A minibinder for a DUF1642 domain-containing protein from Bacteroidota

The target is a DUF1642 domain-containing protein from Bacteroidota.
Target sequence: MVKITDLKVGDVVRVIDEGIERDGIVEELSREDNMACVFNGVQEFWYTPEEIIPVPLTEKELLMLGFERENTEDGVKYMRGPFRVLVHDPGNYTKLDVWYREDRRHFEHPLYVHELQNHYLQMTKVPLEKPLTQ
Starting binder sequence: SSLDLARVLRFAQREPGAMAELIEADPEAKSLLRQSFAPGEGFEQFMEMLRTGEATGRELLRHIRENVPSENRAMFTKTAMRLVEEYLASQ

Structure prediction before any mutation:
Amino acid sequence: MVKITDLKVGDVVRVIDEGIERDGIVEELSREDNMACVFNGVQEFWYTPEEIIPVPLTEKELLMLGFERENTEDGVKYMRGPFRVLVHDPGNYTKLDVWYREDRRHFEHPLYVHELQNHYLQMTKVPLEKPLTQ
Amino acid sequence: SSLDLARVLRFAQREPGAMAELIEADPEAKSLLRQSFAPGEGFEQFMEMLRTGEATGRELLRHIRENVPSENRAMFTKTAMRLVEEYLASQ
Repeated sequence: MVKITDLKVGDVVRVIDEGIERDGIVEELSREDNMACVFNGVQEFWYTPEEIIPVPLTEKELLMLGFERENTEDGVKYMRGPFRVLVHDPGNYTKLDVWYREDRRHFEHPLYVHELQNHYLQMTKVPLEKPLTQ
Repeated sequence: SSLDLARVLRFAQREPGAMAELIEADPEAKSLLRQSFAPGEGFEQFMEMLRTGEATGRELLRHIRENVPSENRAMFTKTAMRLVEEYLASQ
């Protein structure tokens, strides 16, 4: 379950809607009502934290966020302009590097997509968002 | 509760006309919502917007936030959720 205070507009999440999991994008937040408005792929609905699930970061999500894959000697690199993600052991997202120019960060744990979006924003000063029609 | 409010709003987003009919038919729900409007024509206009789909769950939430006293929000949410549950059970 994800806290409303951990989310921003544009964050990628998953929702449980009548027993069905759907990927979604946060459209609006209400701390007052403890709810987030999420576009669930069909339409936007309000959901509570109990209905919102963080999305694990994997290749599928990186590609959907516009990253381009490149095999290298050091592992699989995912690139979006000068922003880079390196997965040292292909398919193993428990150990990865993220960098933008001189700012390089190493993680010894999996990331959620919204956490990558936070790092991207901090490092580049531009939001990382999914296209509307995905 | 927040979950009840979320469920009511999802119903209003999905079926705004049905939401309007449920509120109009229940004196308690109607009174709780109507008293949040200034005297005059605002309530009937809002209900017509729900009937046509010009207003949905988003507009209902905005109205509740801006105009319904906090002590009445819980009562409205509980009443509206009961109406939605009864409606869905009857389908």
The structures and the rankings described here were all computed from modelled complexes of target and binder; none of them was measured.

The first mutant combined p.Arg14His, on the binder's first helix, with p.Leu61Met, on its fifth. It ranked worse than the starting design, which stayed the reference. Arg14 had formed a salt bridge with the target's Glu18 and packed on its Phe45; His14 kept only a hydrogen bond and packing at Glu18. Leu61 had packed on the target's Met35 and Trp46, whereas Met61 touched Asp33 and Trp46. Binder residue Arg10 gained salt bridges with the target's Asp17 and Glu18, but Leu3 and Leu9 each lost a packing contact. A likely reason is the loss of a firm positive charge beside Glu18, though the two changes cannot be separated.

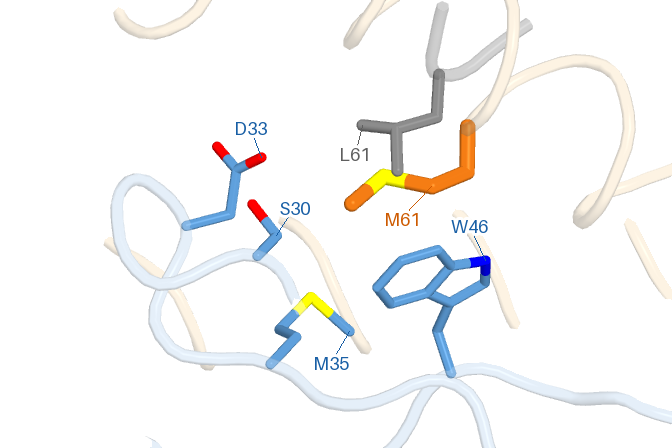
Close-up of p.Leu61Met near the target's Ser30, Asp33, Met35 and Trp46, with the old side chain gray, the new one orange and target residues blue. Throughout, dashed lines are the polar contacts of just the one model drawn; the text counts only contacts that most of the models share.

The second mutant carried one change, p.Arg58His, on the fifth helix. It ranked better and became the best design so far. Arg58 had made salt bridges with the target's Glu28 and Glu44; His58 gave up both and formed a hydrogen bond with Trp46 instead. The binder's Arg65 had also been bridged to Glu28, so one possible explanation is that removing one of two nearby positive charges eased their mutual repulsion.

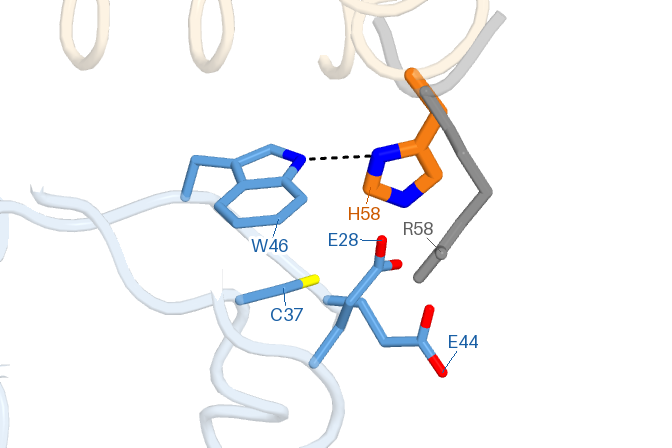
Close-up of p.Arg58His beside the target's Glu28, Cys37, Glu44 and Trp46.

Next, p.His58Arg restored the original arginine while p.Arg65Met changed a residue further along the same helix. This mutant ranked better again and was carried forward. Arg58 regained its salt bridges with the target's Glu28 and Glu44 and packed on Cys37 and Trp46 as well. Met65 gave up Arg65's hydrogen bond to Ser30 and salt bridge with Asp33, keeping only packing on Asp33. The backbone of the binder's Gly57 gained a hydrogen bond to Trp46. Because position 58 was back to its original residue, this design differed from the starting one only by Met65. That fits the same inference: one arginine here may be easier to accommodate than two.

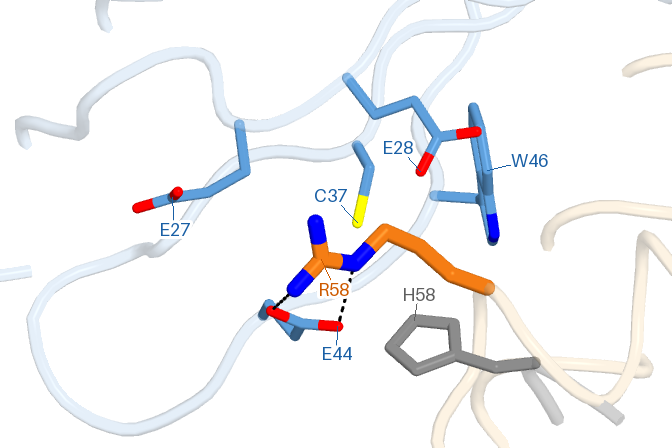
Close-up of p.His58Arg near the target's Glu27, Glu28, Cys37, Glu44 and Trp46.

Three changes on the first helix followed: p.Leu5Phe, p.Arg10Ile and p.Arg14Asn. The mutant ranked far worse and was set aside. In the best design so far, Leu5 packed on the target's Met35. Arg10 lay over Phe45 and Tyr47, its side chain hydrogen-bonded to the backbone of Trp46 and in a salt bridge with Glu51. Arg14 bridged Asp17 and Glu18 and packed on Phe45. The model gave no placement of the mutant reliable enough to read new contacts from. Losing two positive charges opposite acidic residues is a plausible cause, but the blame cannot be divided among the three.

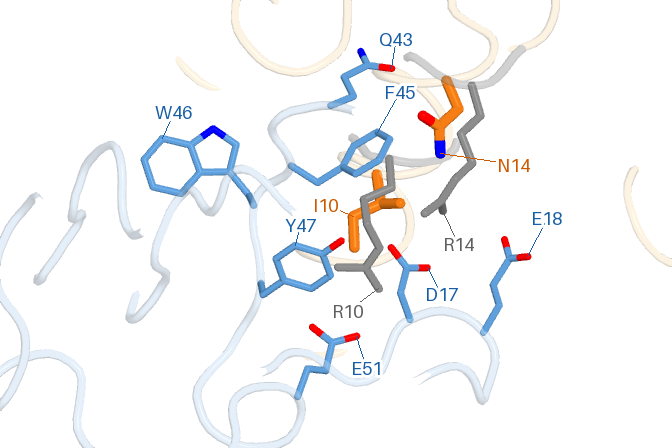
Close-up of p.Arg10Ile and p.Arg14Asn, laid onto the earlier design's pose, near the target's Asp17, Glu18, Gln43, Phe45, Trp46, Tyr47 and Glu51.

The next mutant joined p.Ser2Glu, at the start of the first helix, with p.Arg58Val and p.Met65Arg on the fifth. It ranked better and became the new reference. Ser2's side chain had been hydrogen-bonded to the backbone of the target's Asp33; Glu2 hydrogen-bonded to Asn34 and packed on it. Val58 dropped the salt bridges with Glu28 and Glu44 but still packed on Glu28, Cys37 and Trp46. Arg65 returned with a hydrogen bond to Ser30 and salt bridges with Glu32 and Asp33. Elsewhere on the binder, Leu61 added packing on Asp33, and Arg73 moved its salt bridge from Glu32 to Asp33. Again only one arginine remained of the pair at 58 and 65, which may have helped, but no single change can be credited.

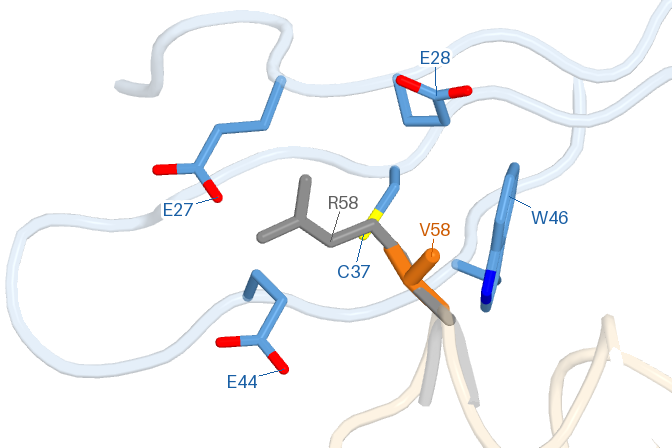
Close-up of p.Arg58Val beside the target's Glu27, Glu28, Cys37, Glu44 and Trp46.

A single change, p.Arg65Gln, came next. The mutant ranked about the same, and the best design so far was kept. Gln65 held the hydrogen bond to the target's Ser30, added one to Asp33 and packed on Glu32, replacing the two salt bridges. Glu2 gained packing on Asp33 while Leu61 lost its own. A polar side chain able to hydrogen-bond apparently made up for the missing charge.

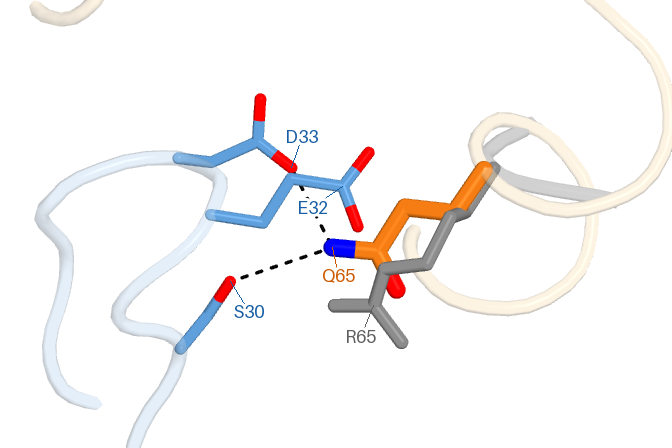
Close-up of p.Arg65Gln among the target's Ser30, Glu32 and Asp33.

The following mutant took p.Ala6His and p.Arg10Phe on the first helix together with p.Arg65Lys on the fifth. It ranked far worse and was not carried forward. Ala6 had sat close to the target's Met35, Trp46, Thr48 and Glu51 without much contact, while Arg10 held its packing, its hydrogen bond and its bridge to Glu51. The model was too unsure of the new complex to show what replaced them. Phenylalanine can stack on aromatic residues but cannot pair with Glu51, which may matter, although three changes were made at once.

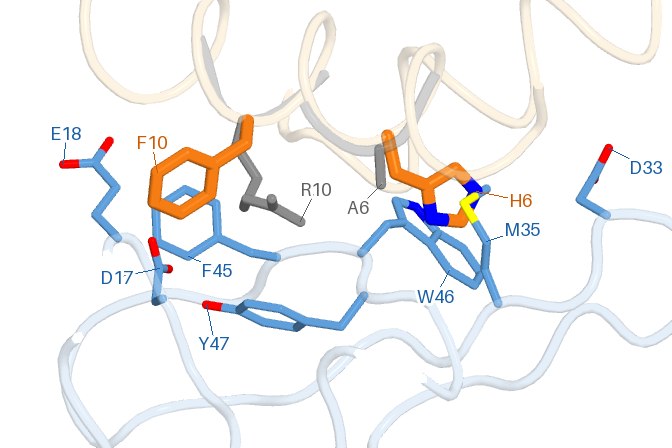
Close-up of p.Arg10Phe and p.Ala6His, laid onto the earlier design's pose, near the target's Asp17, Glu18, Asp33, Met35, Phe45, Trp46 and Tyr47.

Then p.Arg65Lys was tried alone. It ranked about the same, so the reference did not change. Lys65 kept the hydrogen bond to the target's Ser30 and both salt bridges, with Glu32 and Asp33, and added packing on Asp33; Leu5 lost its packing on Met35. Lysine carries the same charge as arginine, which probably explains the small effect. It also suggests that this change was not the main problem in the preceding mutant.

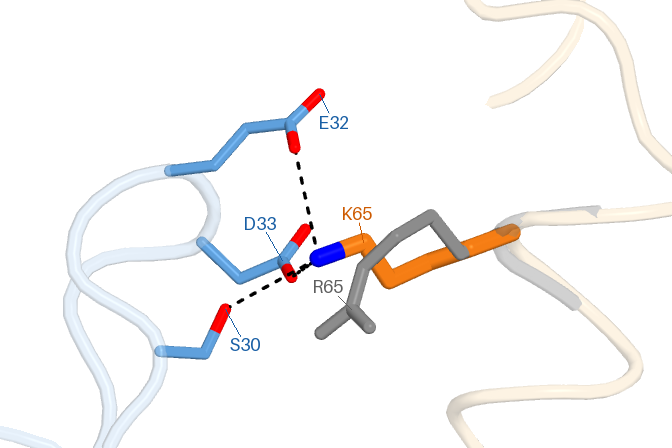
Close-up of p.Arg65Lys among the target's Ser30, Glu32 and Asp33.

Three positively charged residues were altered in the next mutant: p.Arg14Asp, p.Arg65His and p.Arg73Glu, the last on the sixth helix. It ranked far worse, leaving the best design so far in place. Before the changes, Arg14 bridged the target's Asp17 and Glu18, Arg65 bridged Glu32 and Asp33, and Arg73 bridged Asp33. No dependable placement emerged afterwards. Two of the changes set a negative side chain opposite acidic target residues, so repulsion is the likely reason, with the individual shares unknown.

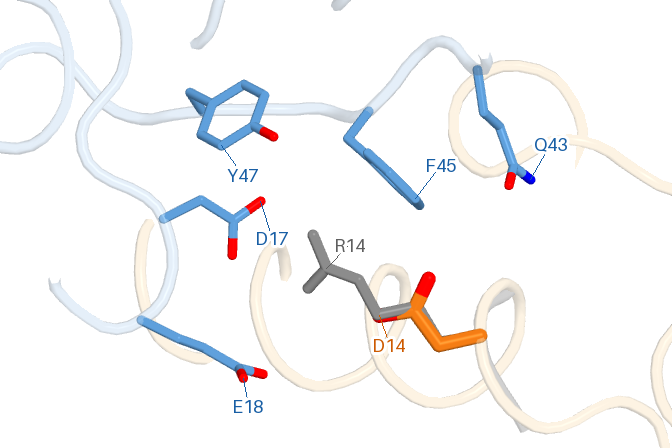
Close-up of p.Arg14Asp, laid onto the earlier design's pose, near the target's Asp17, Glu18, Gln43, Phe45 and Tyr47.

Two first-helix changes came together in the next mutant, p.Leu5Phe and p.Arg10Met. The result ranked far worse and was dropped. Leu5 had packed on the target's Met35, and Arg10 had made its usual set of contacts with Phe45, Trp46, Tyr47 and Glu51. The modelled complex was too uncertain to say what the new side chains touched. Methionine has length but no charge for Glu51, a reasonable suspect, yet the bulkier Phe5 could equally have contributed.

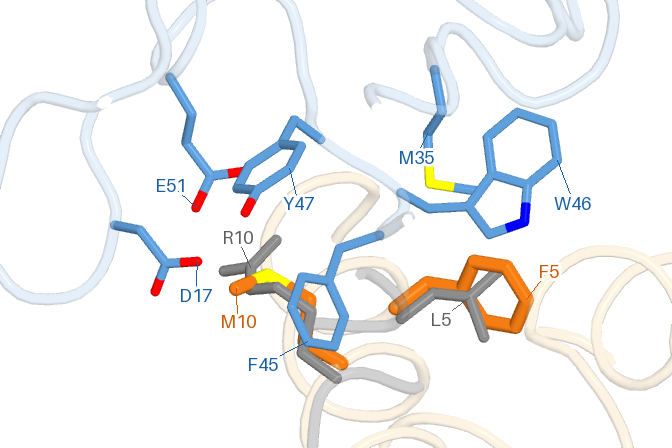
Close-up of p.Arg10Met and p.Leu5Phe, laid onto the earlier design's pose, near the target's Asp17, Met35, Phe45, Trp46, Tyr47 and Glu51.

The next mutant brought together p.Arg14Trp, p.Thr56Arg in the loop before the fifth helix, and p.Leu61Ile. It ranked far worse, and the reference stood. Trp14 packed on the target's Gln43 and Phe45 but lost the salt bridges with Asp17 and Glu18. Arg56 gained a salt bridge with Glu44, where Thr56 had made little contact. Ile61 kept Leu61's packing on Asp33, Met35 and Trp46. Leu5 lost Met35, and Val58 lost Cys37. The missing charge at position 14 may be the larger cost, but the contacts do not settle it.

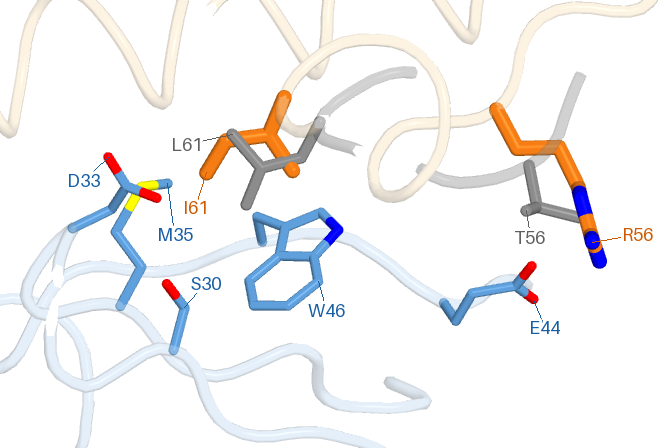
Close-up of p.Leu61Ile and p.Thr56Arg near the target's Ser30, Asp33, Met35, Glu44 and Trp46.

Both first-helix arginines were replaced next, through p.Arg10Tyr and p.Arg14Leu. This mutant ranked far worse and was not kept. Arg10's salt bridge with the target's Glu51 and Arg14's with Asp17 and Glu18 were at stake, along with packing on Phe45 and Tyr47. The predicted complex was not clear enough to trace the new contacts. Neither replacement carries a positive charge, which probably counts against this acidic edge.

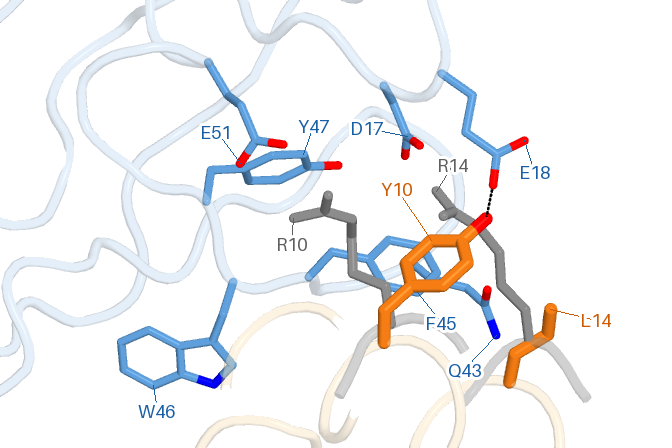
Close-up of p.Arg10Tyr and p.Arg14Leu near the target's Asp17, Glu18, Gln43, Phe45, Trp46, Tyr47 and Glu51.

The same two positions changed again, to p.Arg10His and p.Arg14Lys. The mutant ranked worse, so the best design so far remained. His10 kept its packing on the target's Phe45 and Tyr47 and its side-chain hydrogen bond to the backbone of Trp46, but lost the salt bridge with Glu51, which the binder's Arg7 picked up. Lys14 retained every contact of Arg14. The weaker charge of histidine is the more likely cause, though position 14 changed too.

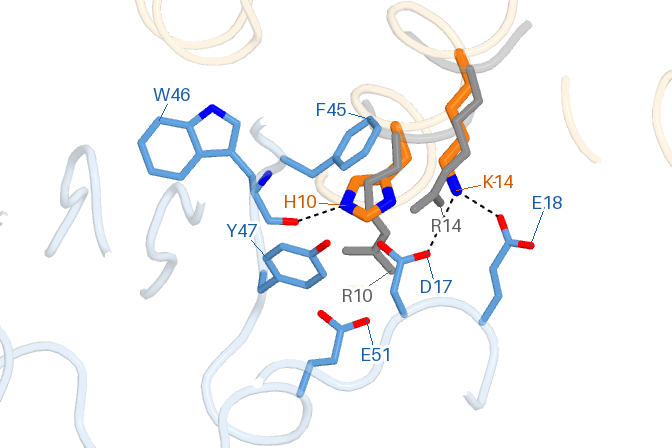
Close-up of p.Arg10His and p.Arg14Lys near the target's Asp17, Glu18, Phe45, Trp46, Tyr47 and Glu51.

Another mutant paired p.Arg65Gln with two changes away from the interface, p.Ala25Ser on the second helix and p.Ser31Glu on the third. It ranked about the same and did not displace the reference. Positions 25 and 31 had no steady target contact before or after. Gln65 again hydrogen-bonded to the target's Ser30 and Asp33 and packed on Glu32, while Arg73 gained a salt bridge with Glu32. Distance from the target probably explains why the two added changes mattered so little.

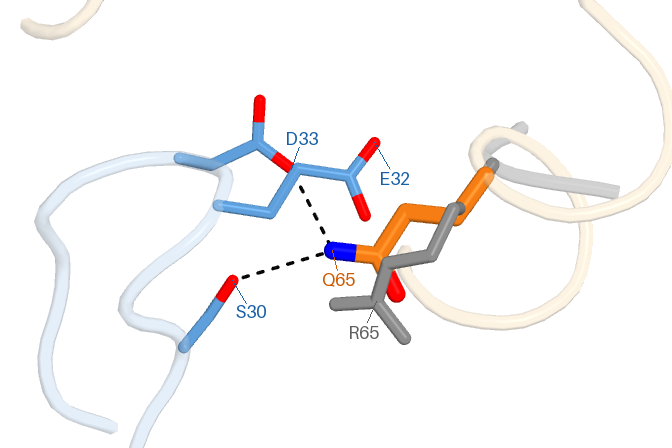
Close-up of p.Arg65Gln among the target's Ser30, Glu32 and Asp33.

In the next mutant, p.Gly57Thr accompanied p.Leu61Met on the fifth helix. It ranked far worse and was left behind. Gly57's backbone had been hydrogen-bonded to the target's Glu44 and Trp46; Thr57 made only slight contact with Met35 and Trp46. Met61 packed on Met35 alone, losing Asp33 and Trp46. The whole binder shifted, and Glu2, Leu3 and Leu5 each lost a packing contact. Threonine is bulkier than glycine and may not fit so close to the target, but Met61 changed alongside it.

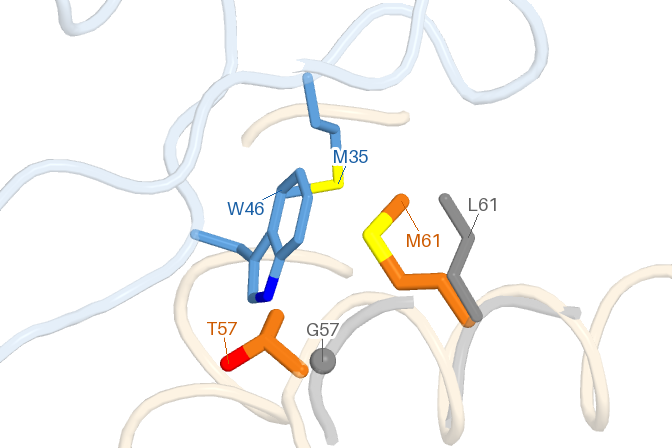
Close-up of p.Leu61Met and p.Gly57Thr, with the old binder laid onto the new pose, near the target's Met35 and Trp46.

Two larger side chains, p.Ala6Val and p.Leu61Phe, were then introduced together. The mutant ranked far worse, and the best design so far was retained. Val6 packed on the target's Met35, and Phe61 still packed on Asp33, Met35 and Trp46. Leu5, however, lost Met35, and Arg65 lost its salt bridge with Glu32. Added bulk may have pushed neighbours aside, though these modest losses do not fully explain so large a drop.

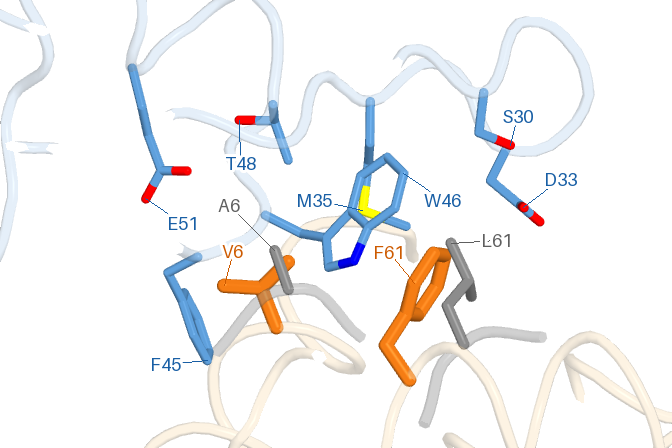
Close-up of p.Leu61Phe and p.Ala6Val near the target's Ser30, Asp33, Met35, Phe45, Trp46, Thr48 and Glu51.

The overall best was therefore the mutant carrying Glu2, Val58 and Arg65. It differs from the starting design only by p.Ser2Glu and p.Arg58Val, and it ranked far better, a gain those two changes share.
Final binder sequence: SELDLARVLRFAQREPGAMAELIEADPEAKSLLRQSFAPGEGFEQFMEMLRTGEATGVELLRHIRENVPSENRAMFTKTAMRLVEEYLASQ

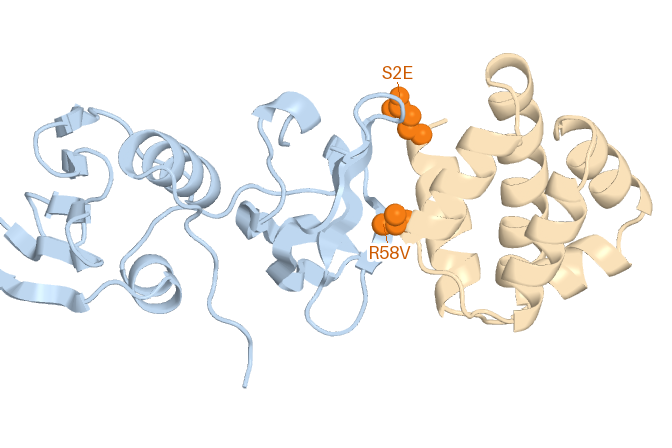
The whole final complex, with the target pale blue, the binder pale orange, and the side chains that differ from the start, Glu2 and Val58, as orange spheres.

The predictions favor a binder that covers the target's Met35, Phe45, Trp46 and Tyr47 while answering the acidic residues around them. On the first helix, position 10 calls for arginine, which combines packing, a hydrogen bond and a salt bridge with Glu51. Isoleucine, phenylalanine, methionine, tyrosine and histidine all appeared in lower-ranked mutants, though never alone. Position 14 appears to want a positive charge for Asp17 and Glu18; lysine kept the contacts, but it was tested only beside a change at position 10.

Around Met35 and Trp46, leucine at positions 5 and 61 and small alanine at position 6 are the safer choices, since no replacement there ranked better, always in company with other changes. Glycine at position 57 is also worth keeping, with the same reservation.

Position 65 is more forgiving: arginine, lysine and glutamine ranked about the same beside Val58, so hydrogen bonding to Ser30 with some hold on Asp33 seems enough. At position 58, valine suits the final design, yet histidine and arginine each served in earlier best designs, so the choice depends on its neighbours, and pairing arginine there with Arg65 looks unhelpful. Glu2 offers a hydrogen bond to Asn34, but its own effect was never isolated. Above all, the predictions advise against negative side chains facing the acidic residues and against trading the first helix's arginines for purely greasy ones.